Interviewer: The target is a DNA-binding HTH domain-containing protein from Solimonas sp. K1W22B-7, possibly just one domain of it: MEQTQALEIIRSLAKGADPATGEALPAEHVCLQADVLSALSLAMEALQRAASAQKKNQGLPPSTGKPWAPDEDQALVAAFDAGSTIKQLAAAHLRTNGAVRSRLMKLGKIDPHQKP

The starting design is a 76-residue minibinder: SNAFPKALIKGLDALINMAKDAGNEKLIKKAKKMRDKLEKAMKKDPDKVEKLIKEALLVMASVAIELAADAEADNN

The two are predicted to dock like this:
């Protein structure tokens, strides 16, 4: 939450906008000096790279790595048979698309050669 | 009006919390020192606020860059 807030404020400043109002800053504002804008742009890009790397490492849903209980297996299969997509099932079960696809393959519901 | 300096306070507070999550005491102190200086000026010495804005912007940028570098090193 703080990472998103810091990035949004710095992004607004790097664009020459007031973060409180979204409006362009006056042309004489110190934020628009070239050295300040350059520093803010570098900071914005650095935070964006770090956030993307962090989400890749932390992009795993909460249930990732937990074993599939029999009642969860039953819910997975029932929803799949009712027409839920892999993406919908992953969201419902708080797992990755790959985990859901792998589990459905182990349960005999999809063929490894079939793509969704 | 105090809207722009208040937005800088919000940015510094967010960076302080990120530095705390990273356990980086140097960046906590740097951001907090700037945040407290700006906030004190807003309450007690409005003329100093305008002199502090450039310093605050550069500190925010510097702290953000260093925090991003720490995060990338930890993801290695």
């Amino acid at each position: 939450m703080e990472q998103t807030q810091a990035l949004e404020i710095i992004r607004s400043l790097a664009k020459g906008a007031d973060p409180a109002t979204g409006e362009a800053l006056p042309a004489e504002h110190v934020c628009l000096q070239a050295d300040v804008l350059s520093a803010l742009s570098l900071a914005m890009e650095a935070l964006q790279r770090a956030a993307s790397a962090q989400k890749k490492n932390q992009g795993l849903p909460p249930s990732t790595g937990k074993p599939w209980a029999p009642d969860e297996d039953q819910a997975l299969v029932a929803a799949f048979d009712a027409g839920s997509t892999i993406k919908q099932l992953a969201a419902a079960h708080l797992r990755t698309n790959g985990a859901v696809r792998s589990r459905l393959m182990k349960l005999g519901k999809i063929d490894p050669h079939q793509k969704p | 009006s105090n809207a722009f300096p208040k937005a800088l306070i919000k940015g510094l507070d967010a960076l302080i919390n990120m530095a705390k999550d990273a356990g980086n005491e140097k960046l906590i102190k740097k951001a907090k020192k700037m945040r407290d200086k700006l906030e004190k000026a807003m309450k007690k010495d409005p003329d100093k606020v305008e002199k502090l804005i450039k310093e605050a912007l550069l500190v925010m940028a510097s702290v953000a860059i260093e925090l991003a570098a720490d995060a990338e090193a930890d993801n290695n």

Where do they meet?

Designer: Binder helices 1 and 3 lie against a largely helical surface. It includes a hydrophobic patch around target Leu13, Pro19 and Leu25, and an alanine-rich helix carrying target Asp35 and Arg49. All structures and binding effects here are computed, so they may be mistaken. Each variant is compared with the reference, the best design so far.

Interviewer: Take binder Lys32 to Glu and Asp47 to Ser. Neither original residue has a steady target contact.

Designer: Computed binding is essentially unchanged. The new side chains also stay clear of the target, which probably explains it. The starting design remains the reference.

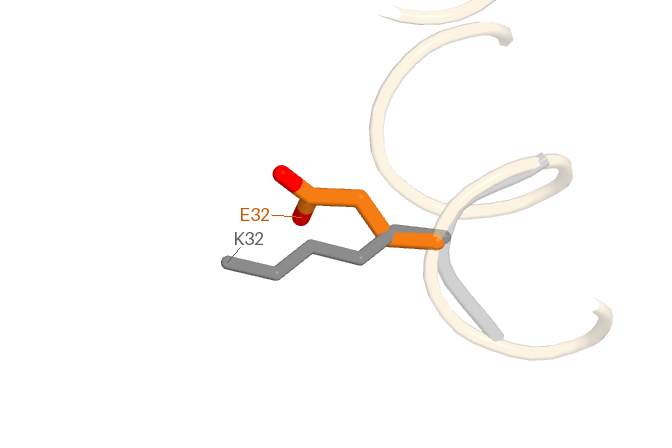
Lys32 to Glu, with the old side chain gray and the new one orange; target residues, blue in these close-ups, are too distant to appear. Only one of the repeated predictions is pictured each time, with dashes for its possible hydrogen bonds; the text goes by what most predictions agree on, which may be fewer bonds.

Interviewer: What about Phe4 to Tyr with Lys54 to Asn? Phe4 rests on target Leu13, Pro19, Leu25 and His29. Lys54 lies against target Val30 and Val36, hydrogen-bonds to Gln33 and forms a salt bridge with Asp35.

Designer: This variant is predicted to bind far more weakly, and has no reliable placement on the target. Tyrosine may push a hydroxyl into a greasy patch, while asparagine lacks lysine's reach and charge. Either could be responsible.

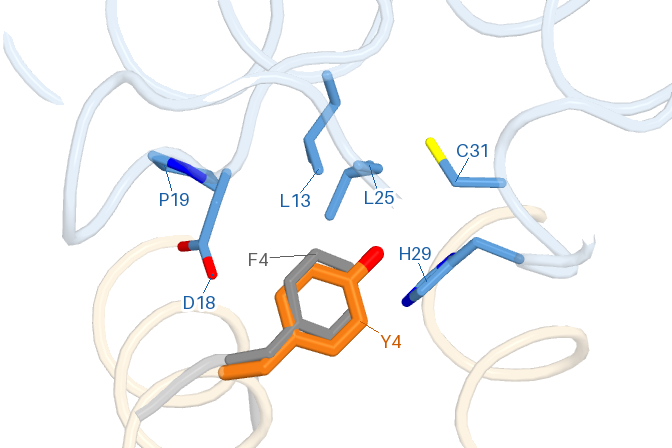
Phe4 to Tyr beside target Leu13, Pro19, Leu25 and His29.

Interviewer: Suppose Phe4, in that patch, goes to Thr, and Met18, which touches target Glu2 and Gln3, goes to Asn.

Designer: Computed binding goes down sharply. Thr4 keeps only target His29, with a hydrogen bond, and Asn18 bonds to the backbone of target Gln3. Binder Leu8 also loses target Leu13. The new hydrogen bonds seem a poor trade for the nonpolar packing.

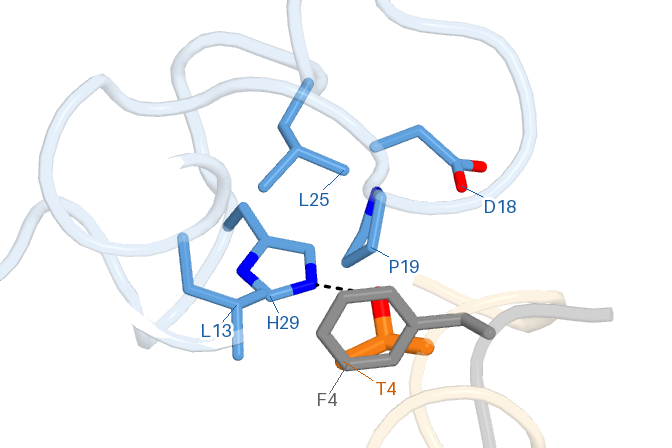
Phe4 to Thr among target Leu13, Pro19, Leu25 and His29.

Interviewer: And Phe4 to Asp with Glu72 to Ser? Phe4 covers the patch, and Glu72 forms a salt bridge with target Arg49.

Designer: The pair is predicted to diminish binding greatly. The binder shifts, Asp4 sits near the similarly charged target Asp18, and Ser72 has no steady partner. Repulsion, lost packing and the missing bridge may all contribute.

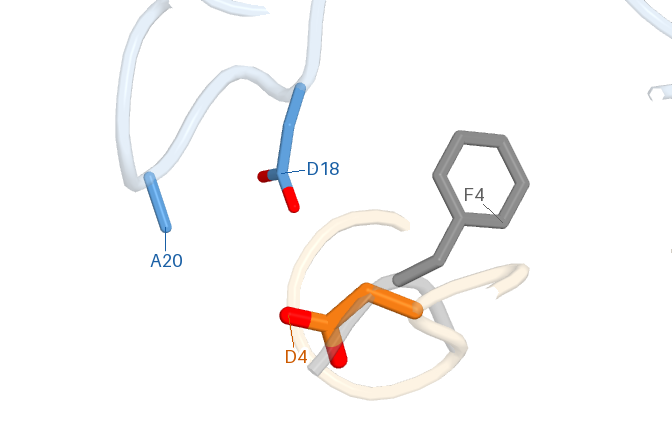
Phe4 to Asp near target Asp18 and Ala20.

Interviewer: Consider Ala71 to Ile and Glu72 to Met. Ala71 only grazes target Ala50, while Glu72 pairs with target Arg49.

Designer: This one is predicted to bind more tightly and becomes the reference. Ile71 packs against target Ala50 and Gln54, and Met72 against target Ala50 and Ala53. Alanines leave room for larger neighbors, so the added packing plausibly outweighs the lost bridge, though this variant cannot separate the substitutions.

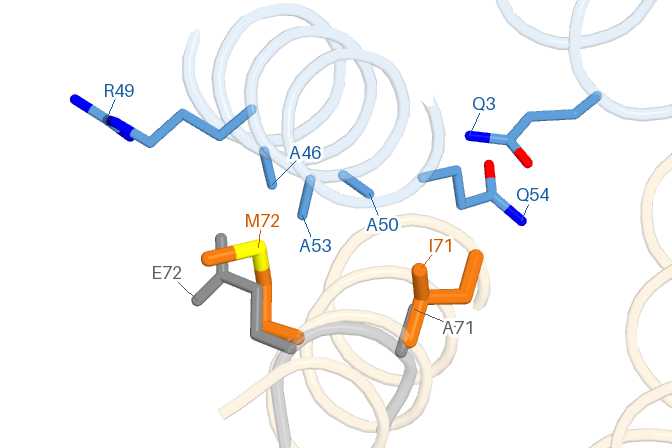
Ala71 to Ile and Glu72 to Met beside target Arg49, Ala50, Ala53 and Gln54.

Interviewer: How about Ile53 to Gln with Ala64 to Met? They lean on target Val30 and Leu47, respectively.

Designer: It is predicted to bind much worse. Met64 reaches target Ile10, Ala43, Met44 and Leu47, but Gln53 only skims target Val30, and binder Asn75 loses its hydrogen bond to target Asn57. Methionine may wedge the helices apart, or polar glutamine may suit the valine poorly.

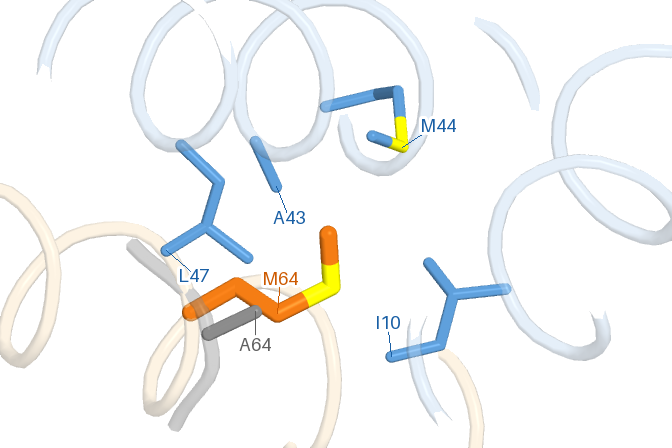
Ala64 to Met among target Ile10, Ala43, Met44 and Leu47.

Interviewer: Now Ala7, against target Pro19, becomes Ile, and Lys54, the partner of target Gln33 and Asp35, becomes Thr.

Designer: Computed binding goes down. Ile7 still meets the proline, but Thr54 makes neither the hydrogen bond nor the salt bridge. Binder Phe4 also slips off target Asp18 and Pro19. Both lost polar contacts and crowding near Phe4 are plausible causes.

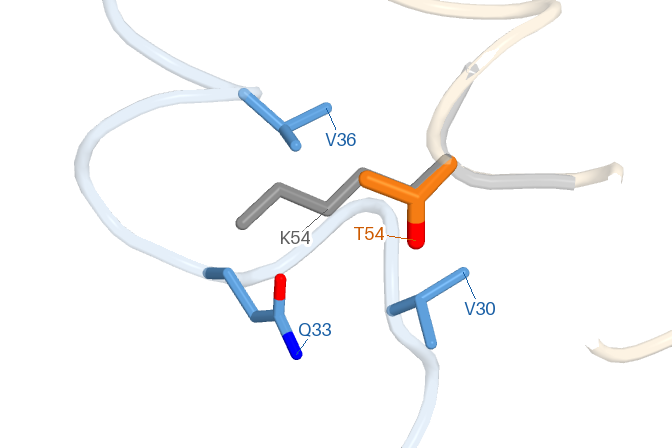
Lys54 to Thr near target Val30, Gln33 and Val36.

Interviewer: What of Ala7 to Leu with Leu58 to Met? Ala7 touches target Pro19, and Leu58 touches target Val36.

Designer: They are predicted to diminish binding. Leu7 adds target Ile9 and Met58 adds target Ala39, yet binder Phe4 loses target Asp18, Pro19 and Leu25. Both larger residues at position 7 coincide with Phe4 losing contact, suggesting that alanine leaves the ring room to settle.

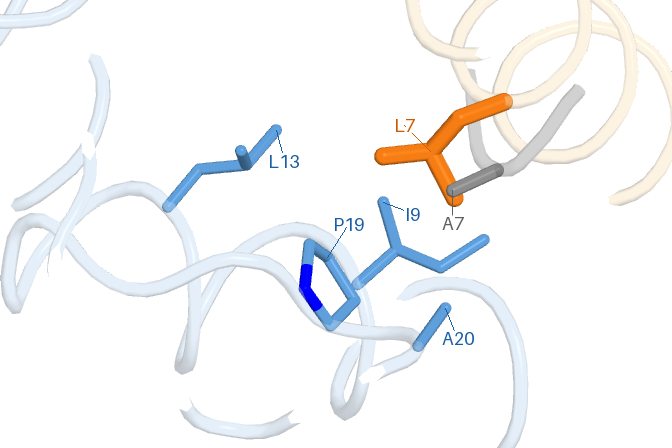
Ala7 to Leu beside target Ile9, Leu13, Pro19 and Ala20.

Interviewer: Take Ala14 to Glu and Met60 to Trp. Ala14 sits against target Gln5 and Ala6; Met60 just brushes target Ile9, Ile10 and Leu13.

Designer: The variant is predicted to bind far more weakly. Trp60 contacts target Ile10, Leu40, Ala43 and Leu47, but Glu14 keeps only target Gln5, and binder Leu8 and Leu15 lose their partners. The bulky ring or the new charge may unseat helix 1.

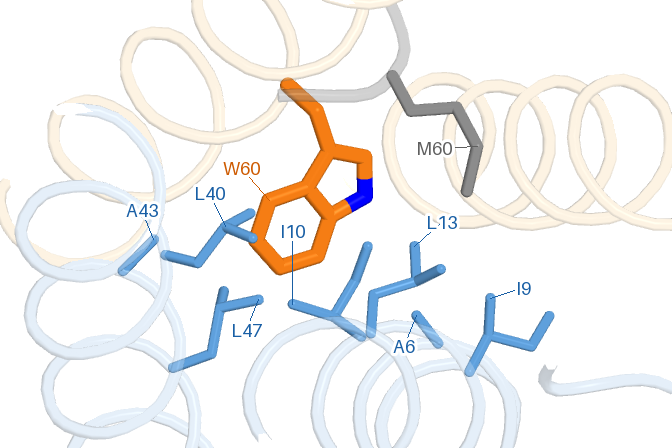
Met60 to Trp among target Ile10, Leu40, Ala43 and Leu47.

Interviewer: And Ala61 to Val with Asn75 to Asp? Ala61 nestles against target Ala39 and Leu40. Asn75 touches target Ala53 and hydrogen-bonds to target Asn57.

Designer: That is predicted to bind worse. Val61 adds target Ala43, but its binder neighbors Leu58 and Ile65 lose target Val36 and Leu42, as though valine props the helix away. Asp75, lacking asparagine's donor group, no longer makes the hydrogen bond, which could also matter.

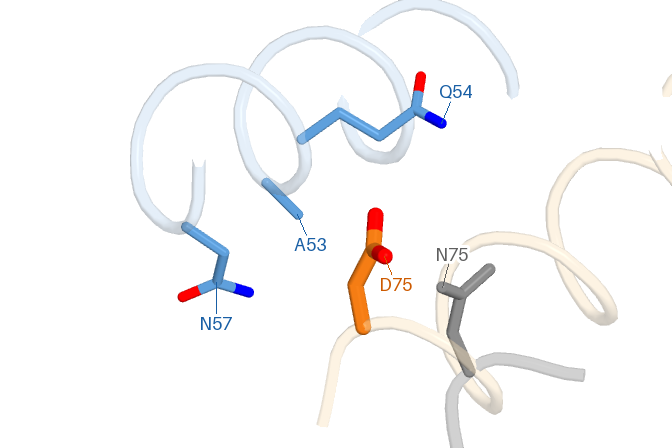
Asn75 to Asp near target Ala53, Gln54 and Asn57.

Interviewer: Suppose Leu15, on target Ala6, becomes Tyr, while Ala61, on target Ala39 and Leu40, becomes Leu.

Designer: Computed binding goes down steeply. No dependable bound arrangement emerges, so contacts cannot explain it. My inference is that one or both side chains are too large for these close approaches.

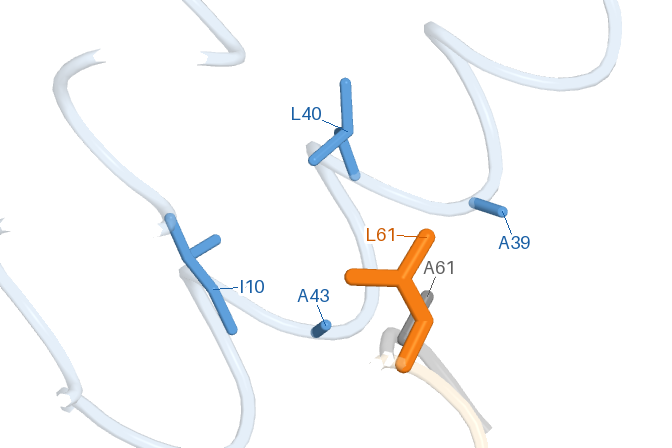
Ala61 to Leu beside target Ile10, Ala39, Leu40 and Ala43.

Interviewer: What about Ile65 to Ser and Met72 to Glu? Ile65 lies on target Leu42 and Ala43, and Met72 on target Ala50 and Ala53.

Designer: Together they are predicted to boost binding, giving a new reference that retains Ile71. Ser65 makes only glancing contact, while Glu72 restores the salt bridge to target Arg49. That bridge is the likelier benefit, though both positions change at once.

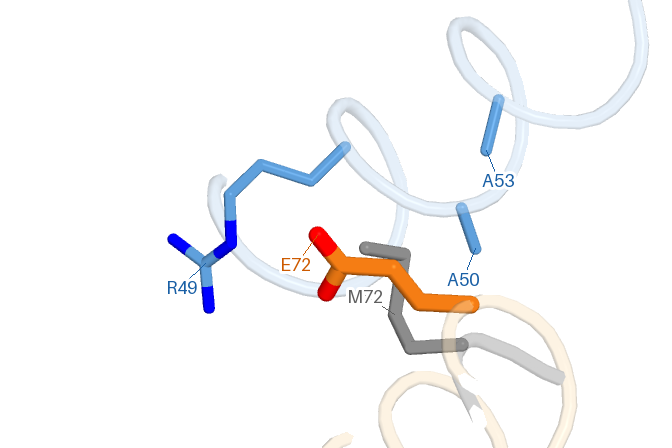
Met72 to Glu beside target Arg49, Ala50 and Ala53.

Interviewer: Consider Ala61 to Met with Asn76 to Ser. Ala61 faces target Ala39 and Leu40, and the terminal Asn76 hardly reaches target Ala53.

Designer: This is predicted to bind much worse, and where the binder sits becomes uncertain. Since Asn76 has so little contact, I suspect that even flexible methionine overfills position 61.

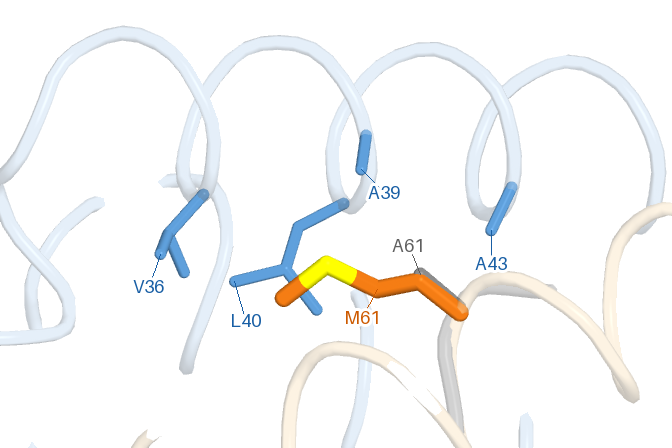
Ala61 to Met beside target Val36, Ala39, Leu40 and Ala43.

Interviewer: How about Asn24 to Met and Ser65 to Ile? Asn24 is in a loop clear of the target; Ser65 skims target Leu42, Ala43 and Ala46.

Designer: Computed binding holds about level, so the reference stays. Met24 finds no steady partner, and Ile65 regains target Leu42 and Ala43 without evident benefit. That points to Glu72 as the source of the earlier gain.

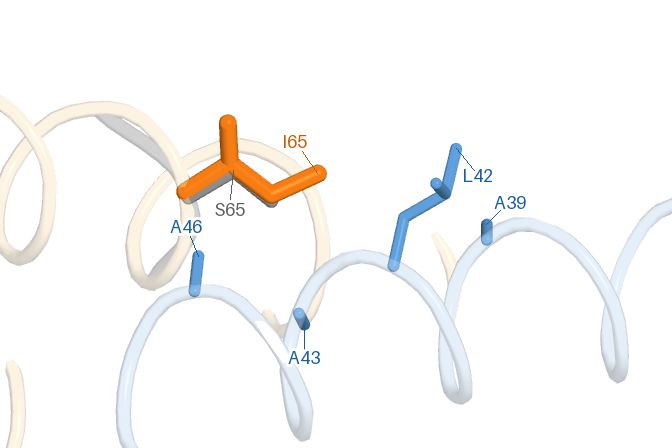
Ser65 to Ile near target Ala39, Leu42, Ala43 and Ala46.

Interviewer: And if the lightly touching Ser65 goes to Ile alongside Asp74 to Ala, where the aspartate has no steady target contact?

Designer: It is predicted to bind about equally well, and Ser65 is kept. Ile65 again meets target Leu42 and Ala43, while Ala74 stays clear. Position 65 seems to accept either residue.

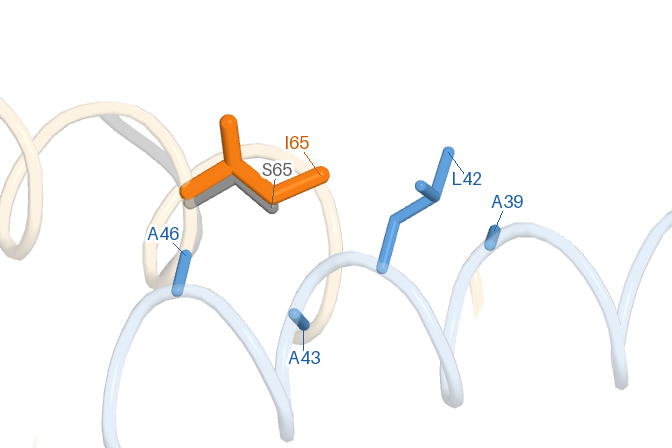
Ser65 to Ile facing target Ala39, Leu42, Ala43 and Ala46.

Interviewer: Take Lys30 to Arg with Asp47 to Ser. Neither original side chain engages the target.

Designer: Predicted binding barely moves, and the reference stands. The replacements also lie outside the interface, so they probably have little to influence.

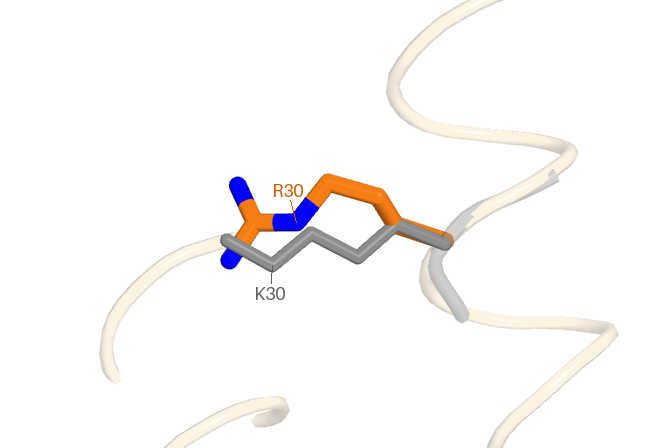
Lys30 to Arg, with no target residue near enough to draw.

Interviewer: What of Met60 to Ile and Ala61 to Tyr? Met60 grazes target Ile9, Ile10 and Leu13; Ala61 fits against target Ala39 and Leu40.

Designer: They are predicted to diminish binding severely. Ile60 meets target Ile10, but Tyr61 keeps only target Ala39, and binder Leu58 loses target Val36. Crowding would fit every enlargement at position 61, although each comes with another substitution.

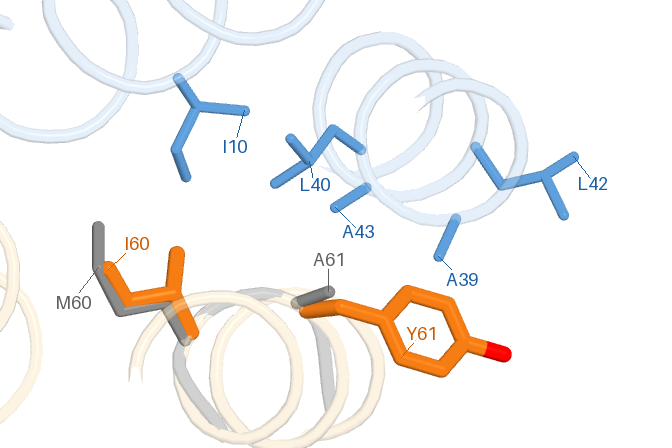
Met60 to Ile and Ala61 to Tyr near target Ile10, Ala39, Leu40 and Ala43.

Interviewer: Suppose Gly11, barely reaching target Ile9, becomes Phe, and Glu72, bridged to target Arg49, becomes Asp.

Designer: Computed binding goes down a long way. Phe11 contacts target Ala6, Ile9 and Ile10, but binder Ala14 and Leu15 lose target Ala6, and binder Met18 loses target Glu2. The ring may lever helix 1 outward. Asp72 keeps the charge but not the bridge, probably because it is too short.

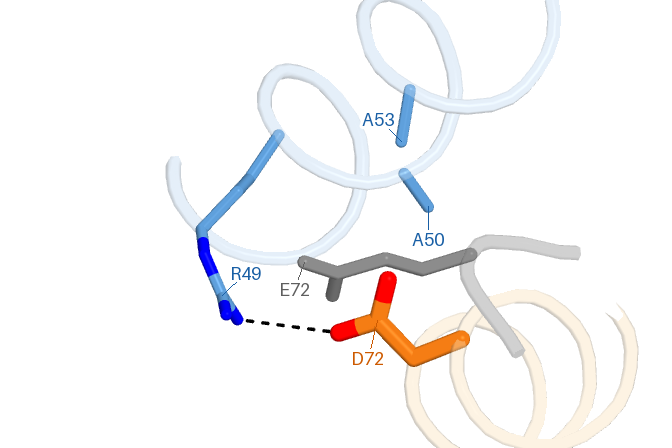
Glu72 to Asp near target Arg49, Ala50 and Ala53.

Interviewer: And Gly11 to Trp with Ala68 to Ile? Gly11 sits by target Ile9, and Ala68 against target Ala46 and Leu47.

Designer: The variant is predicted to bind far more weakly, with no trustworthy arrangement to inspect. Either larger side chain could keep the helices from closing together.

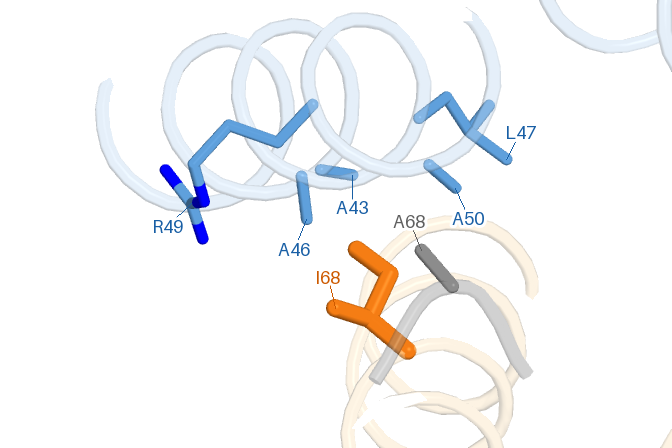
Ala68 to Ile beside target Ala43, Ala46, Leu47 and Ala50.

Interviewer: Which design comes out best overall?

Designer: The one carrying Ile65 to Ser and Ala71 to Ile, with Glu72 as it began. It is predicted to bind far better than the start, with a confidently modelled interface. Since position 65 seems tolerant, Ile71 probably supplies the advantage. Its sequence is: SNAFPKALIKGLDALINMAKDAGNEKLIKKAKKMRDKLEKAMKKDPDKVEKLIKEALLVMASVASELAADIEADNN

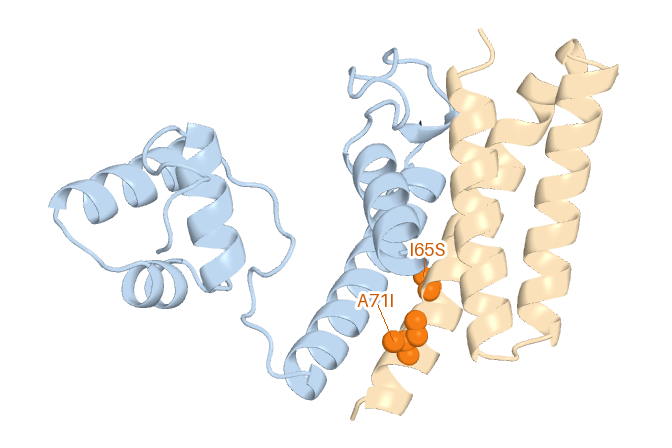
The final complex, with the target pale blue, the binder pale orange and side chains that differ from the start as orange spheres.

Interviewer: So what does this target want from a binder?

Designer: Paired substitutions make individual roles inferences, but the predictions favor binder Phe4 on the patch around target Leu13 and Pro19, with nonpolar Leu8, Leu15, Met18, Ile53, Leu57 and Leu58 along the interface. They favor long charged side chains, binder Lys54 for target Asp35 and binder Glu72 for target Arg49. Near the binder's end, they favor Ile71 against target Ala50 and Gln54, and Asn75 bonded to target Asn57.

Where the chains pass closely, they favor small residues: binder Ala7, Gly11, Ala14, Ala61, Ala64 and Ala68. They argue against bulk there or at position 60, against polar replacements for Phe4, and against shortening either salt-bridging side chain. Above all, avoid gaining contacts at one position by dislodging its neighbors.